# Nanobody variants against thioredoxin: a residue-by-residue review

The target is thioredoxin from Diorhovirus, one of a family of small redox proteins. The nanobody covered a mixed surface on it. Greasy side chains (Val18, Met22, Val25, Leu37, Ile38, Phe39, Val44, Pro45, Ile48, Phe70) formed the middle, with charged ones (Arg7, Lys9, Asp19, Lys26, Asp43) set among them. All structures and binding outcomes here were computed; none was measured.

Target sequence: MTVALIRTKGCQGCNIMVDILMQVVKAYAGSSGISFLIFDKTDVPNVILQYLGIKDFPTLVITSFERIVFDEEVVNCTLPKCKGDYFTILEGTQRYVDVTAAIEKYR

Starting nanobody sequence: QVQLVESGGGLVQAGGSLRLSCAASGFTIDSRIMWWYRQAPGKEREWVAAIYAEDGKTWYADSVKGRFTISRDNAKNTVYLQMNSLKPEDTAVYYCNVNLFLGGGGPRQYWGQGTQVTVSA

Co-folded model of the target and the binder:
Amino acid sequence: MTVALIRTKGCQGCNIMVDILMQVVKAYAGSSGISFLIFDKTDVPNVILQYLGIKDFPTLVITSFERIVFDEEVVNCTLPKCKGDYFTILEGTQRYVDVTAAIEKYR
Amino acid sequence: QVQLVESGGGLVQAGGSLRLSCAASGFTIDSRIMWWYRQAPGKEREWVAAIYAEDGKTWYADSVKGRFTISRDNAKNTVYLQMNSLKPEDTAVYYCNVNLFLGGGGPRQYWGQGTQVTVSA
């Protein structure tokens, strides 16, 4: 499972989401099989942002445990299962409890 | 070529201090989150600390908060972990980590070789 936050500079909601994600990292400390990633949008290839339909920031991307969002196989996959069944995209600032609920949905 | 090289580990008595360094090459740390993890023998790798190198904002695992300080020097492309009030349970191999998109496709995790920290009673 991968939980990735995509942020941008000059974004107050992004700073809030980084703090929330770090609280989630602390809560899931010692949990195997969960990777926590944080990227600035300039570090994410534009083809990936377009493929995932990401237009606003912050954005949290949560993958199923079988496929990692941003994996080259997922990005290059044209099958419907690659887009709909393997990741959740949460745009805007999220509450801590909503992030943990989304993670638990895919565990 | 991305490389992370940890240094500064060693043997220290309980209550002592060490400063670890993570020298990065092949990318600049400026806009990135840099991570410290550790792994004790027979245990899973655990998160220790993180820093956003651009503004210096930091986060810590509860087990090290108040004792460890993560910092960076963007001009030297280096991240540091100051470890104070060391305990035997801090004994582990300490790893520096970054996640990057390079060349295309999905992100890659990059890890250093690790540096051993041993805290004797």

Residues are numbered sequentially along each chain, not by an antibody scheme. In the starting model, CDR1 and CDR2 lay over the target's helix and nearby charges, while CDR3 reached Phe39, Pro45 and Phe70.

## Y52D

Tyr52, in CDR2, touched the target's Arg7 and hydrogen-bonded to it. Y52D was predicted to be highly favorable for binding, a large gain, and became the running best. Asp52 formed a salt bridge with Arg7, probably the main benefit, since a negative side chain suits a positive one. Nearby, the binder's Glu54 lost its salt bridge with Lys9, while Trp35 reached Val25 and Ala50 reached Met22.

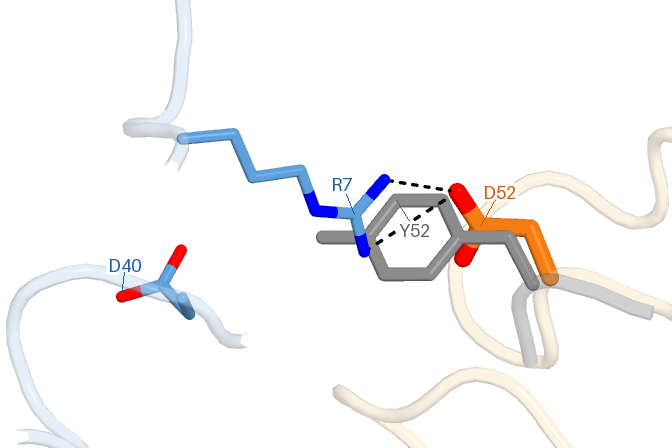
Y52D, with the old side chain in gray, the new one in orange, and the target's Arg7 and Asp40 in blue. The close-ups each come from a single predicted structure, whose polar contacts are dashed; a bond that most other predictions lack is treated as absent in the text.

## W35F/L100Q/F101L

Trp35, in CDR1, covered Met22, Val25 and Ile38. In CDR3, Leu100 had only slight contact with Phe39, whereas Phe101 met Phe39, Asp43, Val44, Pro45 and Phe70. Predicted engagement of the target by the W35F/L100Q/F101L variant waned severely, and the running best stood. The model gave no reliable placement, so no new contacts can be read. All three replacements reduced size or greasiness, a plausible cause, but their shares cannot be separated.

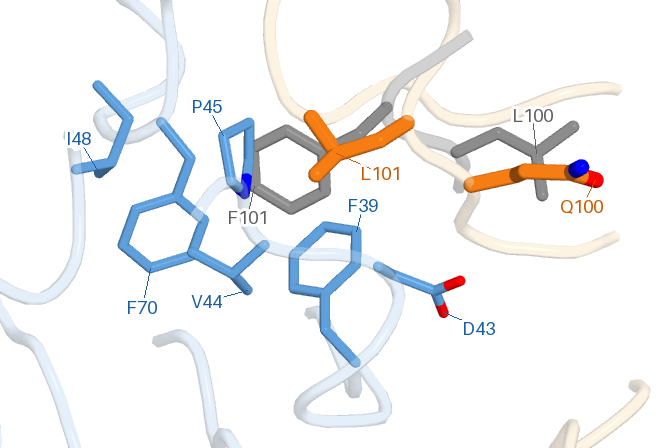
L100Q and F101L, with the target's Phe39, Asp43, Val44, Pro45, Ile48 and Phe70.

## F101L

This variant tested the Phe101 replacement alone, against the same five target contacts. After F101L, the affinity for the target was predicted to be lower, and the running best was kept. Leu101 still met Phe39, Asp43, Val44 and Phe70 but lost Pro45, and Gln109 lost a hydrogen bond to the target's Ser35. The smaller side chain, lacking an aromatic ring, probably filled this greasy patch less well.

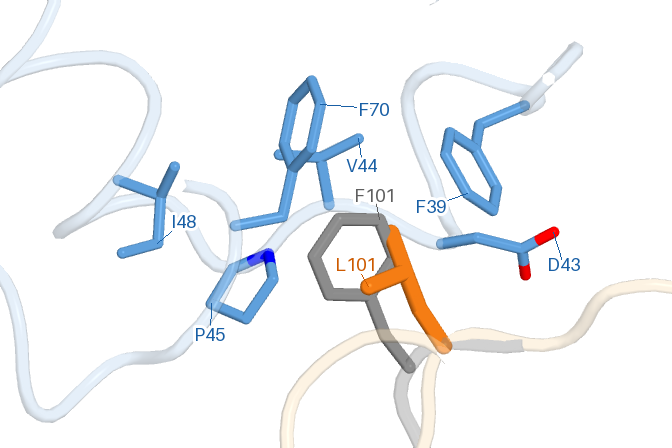
F101L, with the target's Phe39, Asp43, Val44, Pro45, Ile48 and Phe70.

## S31T/R32K/I33F

These CDR1 neighbors had different roles: Ser31 sat near Arg7 with little contact, Arg32 formed a salt bridge with Asp43, and Ile33 lay against Ile38. S31T/R32K/I33F was predicted to be favorable for binding, a plain gain, and the variant became the running best. Thr31 hydrogen-bonded to Asp43, Lys32 kept the salt bridge, and Phe33 covered Val18 as well as Ile38. Glu54 also paired with Arg7. The broader greasy contact of Phe33 may have helped, but the three replacements were not tested apart.

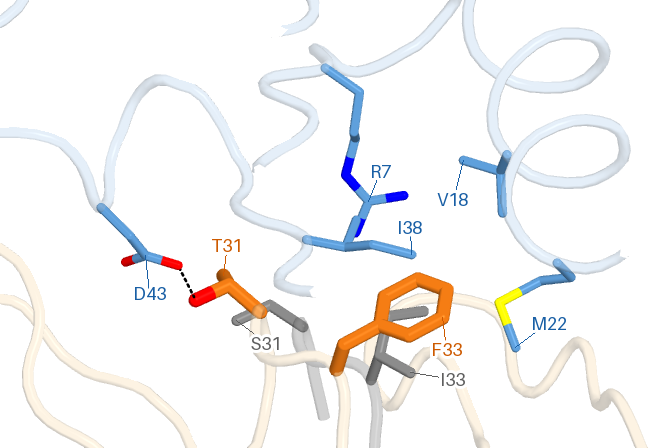
S31T and I33F, with the target's Arg7, Val18, Met22, Ile38 and Asp43.

## N99V

Asn99, in CDR3, rested against Leu37 and Phe39. Predicted engagement of the target by the N99V variant waned, so the running best was unchanged. Val99 touched the same two residues, and Phe101 and Pro107 even reached Phe70. The contacts do not explain the loss; the missing polar amide is one possible factor.

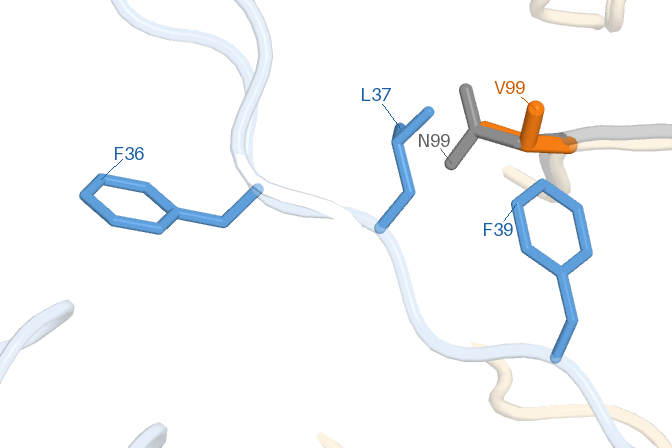
N99V, with the target's Phe36, Leu37 and Phe39.

## F33K

Phe33 covered Val18 and Ile38. After F33K, the affinity for the target was predicted to be far lower, and the running best stayed in place. Lys33 kept Ile38 but lost Val18. Thr31 lost its hydrogen bond to Asp43, and Glu54 traded its Arg7 salt bridge for a hydrogen bond to the backbone of Gly10. A positive charge is likely a poor substitute for an aromatic ring on this greasy surface.

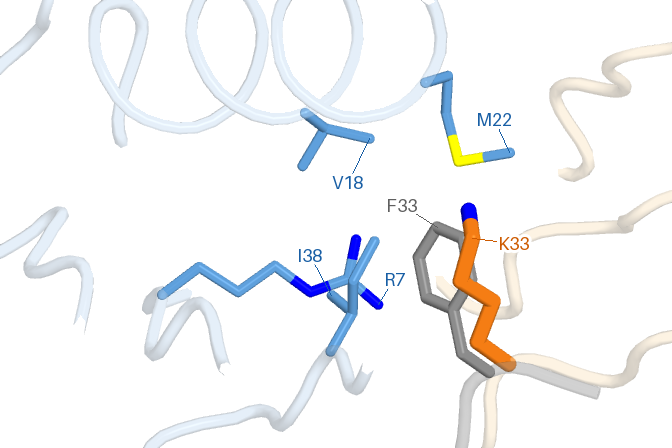
F33K, with the target's Arg7, Val18, Met22 and Ile38.

## T31A/E54Y/N99I

Thr31 hydrogen-bonded to Asp43. Glu54, in CDR2, paired with Arg7 and Lys9 but also sat near the like-charged Asp40, and Asn99 touched Leu37 and Phe39. T31A/E54Y/N99I was predicted to be unfavorable for binding and was not carried forward. Ala31 lay against Asp40, with a backbone hydrogen bond to Arg7. Tyr54 touched Lys9 and hydrogen-bonded to the backbone of Gly10, while Ile99 kept both old contacts. Losing Glu54's charge, and with it two salt bridges, may have contributed.

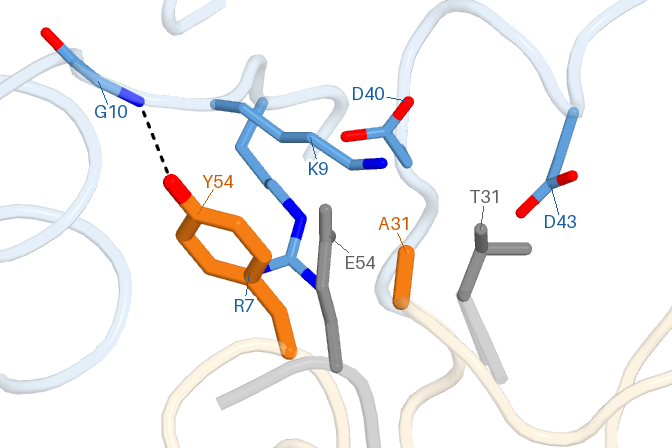
T31A and E54Y, with the target's Arg7, Lys9, Gly10, Asp40 and Asp43.

## F33P/F101M/G105L

Phe33 covered Val18 and Ile38; Phe101 met Phe39, Val44 and Pro45; Gly105, in CDR3, only skimmed Ile48 and Phe70. Predicted engagement of the target by the F33P/F101M/G105L variant persisted about unchanged, and the running best was retained. Pro33 lost Val18, Met101 lost Pro45, and Leu105 added little. The Thr31–Asp43 hydrogen bond and Glu54–Arg7 salt bridge also disappeared. New hydrogen bonds from the binder's Glu44 to the target's Ser32 may have offset these losses.

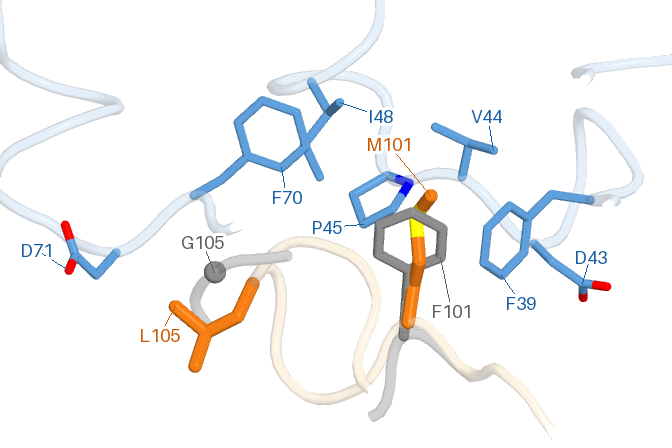
F101M and G105L, with the target's Phe39, Asp43, Val44, Pro45, Ile48, Phe70 and Asp71.

## F33L/L100D/G106V

Phe33 again started on Val18 and Ile38. Leu100 lay at the edge of Phe39, and Gly106 had faint contact with Ile68, Val69 and Phe70. After F33L/L100D/G106V, the affinity for the target was predicted to be far lower, leaving the running best as it was. Leu33 exchanged Val18 for Met22, Asp100 stayed near Phe39, and Val106 stayed near Ile68 only. Thr31 and Glu54 lost their bonds to Asp43 and Arg7. A negative charge beside Phe39 may have hurt, though the trial does not isolate it.

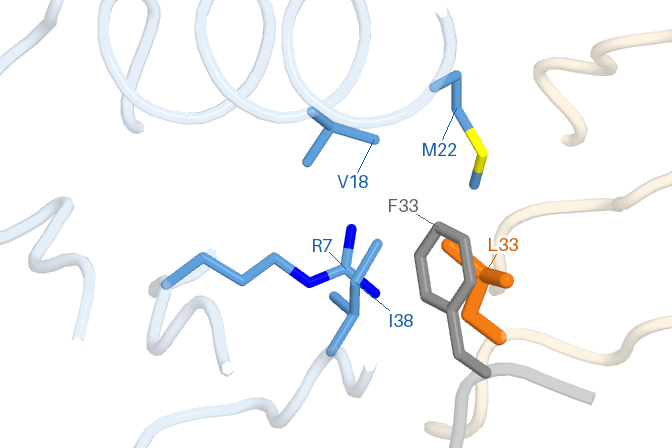
F33L, with the target's Arg7, Val18, Met22 and Ile38.

## W59M/N99L/F101M

Trp59, in CDR2, covered Val18 and Met22 and hydrogen-bonded to Asp19. Asn99 touched Leu37 and Phe39, and Phe101 met Phe39, Val44 and Pro45. W59M/N99L/F101M was predicted to be strongly unfavorable for binding, and the running best remained. With no dependable pose, the new contacts are unknown. Met59 could not replace Trp59's side-chain hydrogen bond, a possible part of the loss.

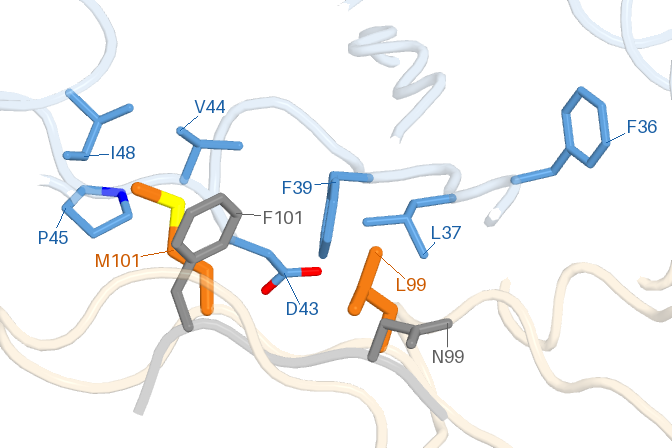
N99L and F101M, laid onto the earlier design's pose, with the target's Phe36, Leu37, Phe39, Asp43, Val44, Pro45 and Ile48.

## E54D/F101N/P107W

Glu54 paired with Arg7 and Lys9, Phe101 met Phe39, Val44 and Pro45, and Pro107, in CDR3, touched Leu37, Phe39 and Ile68. Predicted engagement of the target by the E54D/F101N/P107W variant waned, so the running best did not change. Asp54 touched Lys9 without a salt bridge, and Asn101 kept only Pro45. Trp107 spread over seven residues, including Ala4, Ile6, Val61 and Phe70, yet this did not rescue the variant. Polar Asn101 was probably a poor match for the greasy patch.

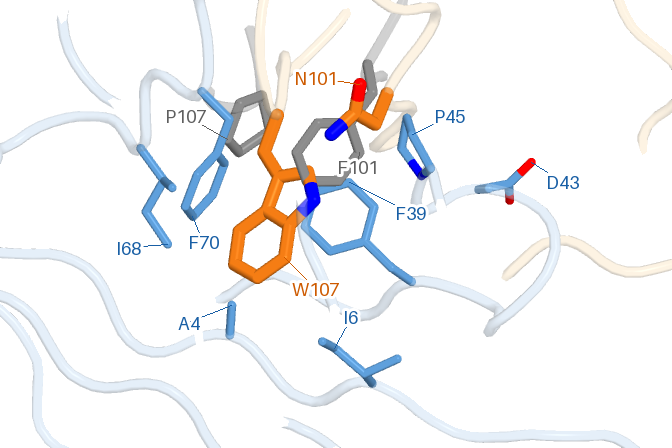
F101N and P107W, with the target's Ala4, Ile6, Phe39, Asp43, Pro45, Ile68 and Phe70.

## E54Q/L100I/P107N

The same Glu54 and Pro107 contacts were at stake, along with Leu100's slight contact with Phe39. After E54Q/L100I/P107N, the affinity for the target was predicted to be higher, a plain gain, and the variant became the running best. Gln54 touched Arg7 and hydrogen-bonded to Asp40. Asn107 met Phe39 and Arg67, with hydrogen bonds to Arg67 and Ile68, while Ile100 changed little. The binder's Asp62 lost its salt bridge with Lys26. Neutral Gln54 may have eased the repulsion near Asp40, but credit cannot be divided among the three.

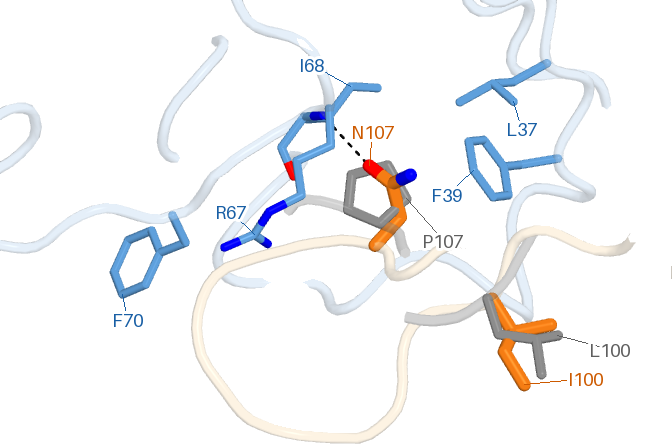
L100I and P107N, with the target's Leu37, Phe39, Arg67, Ile68 and Phe70.

## Q54D/N99I/G105S

Gln54 held Arg7 and Asp40, Asn99 touched Leu37 and Phe39, and Gly105 shared a backbone hydrogen bond with Phe70. Q54D/N99I/G105S was predicted to be unfavorable for binding, and the running best was kept. Asp54 formed a salt bridge with Lys9 but lost Arg7 and Asp40. Ile99 kept its contacts, and Ser105 kept its bond and touched Phe70 more closely. Asp54's negative charge probably suited Asp40 less well than neutral Gln54.

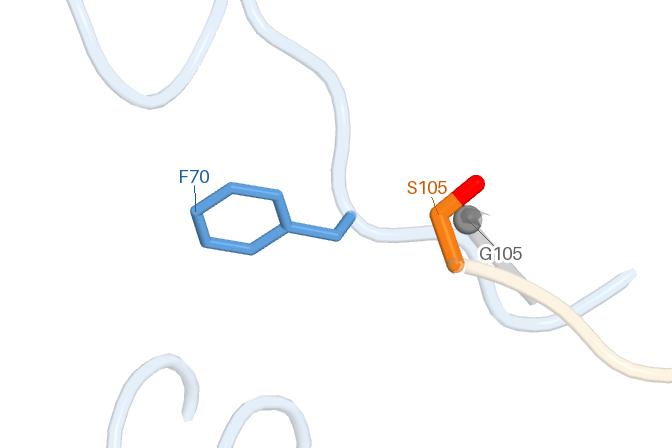
G105S, with the target's Phe70.

## A50P/F101L/Q109F

Ala50, in CDR2, grazed Met22; Phe101 met Phe39, Val44, Pro45 and Ile68; Gln109, in CDR3, had no steady contact. Predicted engagement of the target by the A50P/F101L/Q109F variant persisted about unchanged, and the running best stood. Pro50 met Met22 more firmly, Leu101 exchanged Ile68 for Ile48, and Phe109 reached Ser35 and Leu37. These greasy contacts may have balanced losses at Trp35, Trp47 and Asn99.

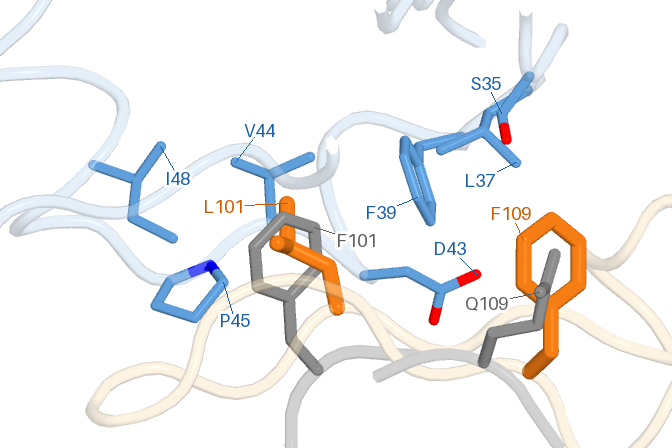
F101L and Q109F, with the target's Ser35, Leu37, Phe39, Asp43, Val44, Pro45 and Ile48.

## F33R/N99R/I100L

Phe33 now covered Val18, Met22 and Ile38, Asn99 touched Leu37 and Phe39, and Ile100 skimmed Phe39. After F33R/N99R/I100L, the affinity for the target was predicted to be far lower, and the running best was unchanged. The model did not settle on a trustworthy pose. Placing two positive charges against greasy residues is the likeliest problem, in keeping with F33K.

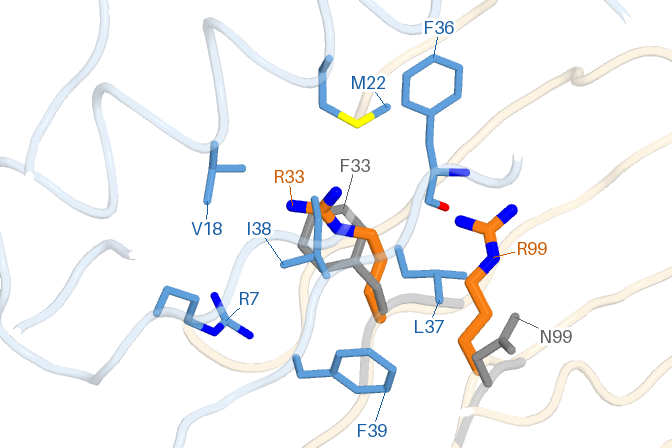
F33R and N99R, laid onto the earlier design's pose, with the target's Arg7, Val18, Met22, Phe36, Leu37, Ile38 and Phe39.

## T31R/N99V/F101R

Thr31 hydrogen-bonded to Asp43, Asn99 touched Leu37 and Phe39, and Phe101 met Phe39, Val44, Pro45 and Ile68. T31R/N99V/F101R was predicted to be strongly unfavorable for binding and was not carried forward. Arg31 formed a salt bridge with Asp40 but crowded the like-charged Lys9. Val99 kept its contacts, while Arg101 touched only Asp43. Giving up Phe101's greasy contacts for a charge probably cost more than Arg31 returned.

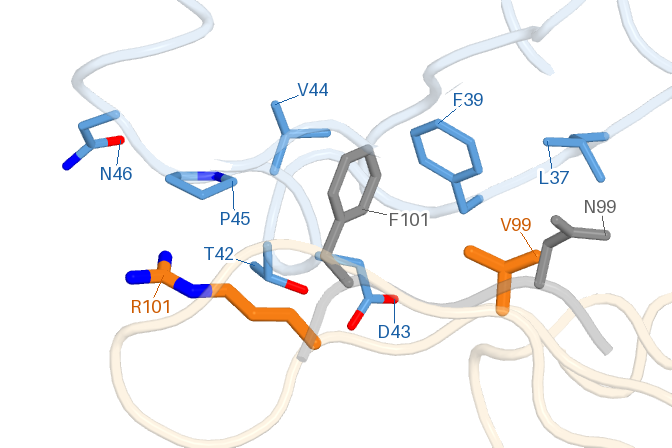
N99V and F101R, with the target's Leu37, Phe39, Thr42, Asp43, Val44, Pro45 and Asn46.

## The overall best design

The best design was the E54Q/L100I/P107N variant, which also carried Y52D and S31T/R32K/I33F. Its predicted binding was far better than the starting design's, with a confidently modelled interface.

Final nanobody sequence: QVQLVESGGGLVQAGGSLRLSCAASGFTIDTKFMWWYRQAPGKEREWVAAIDAQDGKTWYADSVKGRFTISRDNAKNTVYLQMNSLKPEDTAVYYCNVNIFLGGGGNRQYWGQGTQVTVSA

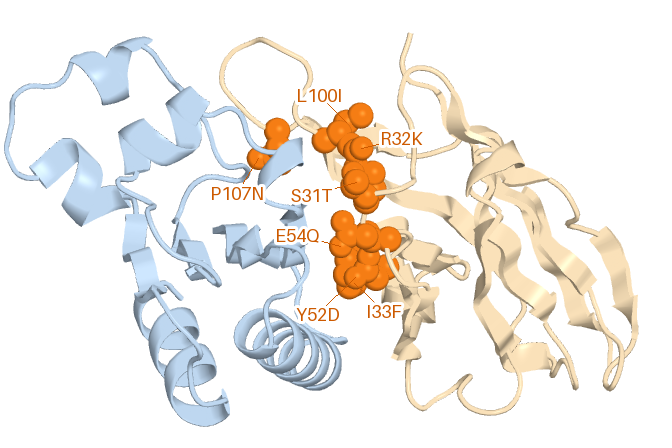
The whole final complex, with the target in pale blue, the binder in pale orange, and the side chains that differ from the start as orange spheres.

## What this target wants from a binder

The predictions favor a negative side chain at position 52 to meet Arg7; this is the clearest lesson, because Y52D was tested alone. At 33 they favor a large aromatic over the target's Val18, Met22 and Ile38, and F33K alone argues against positive charge there. At 101 they favor Phe over Phe39, Val44 and Pro45. Leu was worse alone, though Leu and Met were tolerated in some combinations.

Asn99 is best left alone: Val was worse by itself, and no variant that changed this position improved the prediction. Trp35 and Trp59 cover the helix, and variants replacing either fared much worse, always alongside other changes.

More tentatively, the predictions favor Thr31 and Lys32 near Asp43, neutral Gln54 between Arg7 and Asp40, and Asn107 beside Arg67 and Ile68. Each arrived in a group, so its own worth is unproven. Above all, avoid placing charge against the greasy center, and do not assume that more contacts mean better predicted binding, as P107W's variant showed.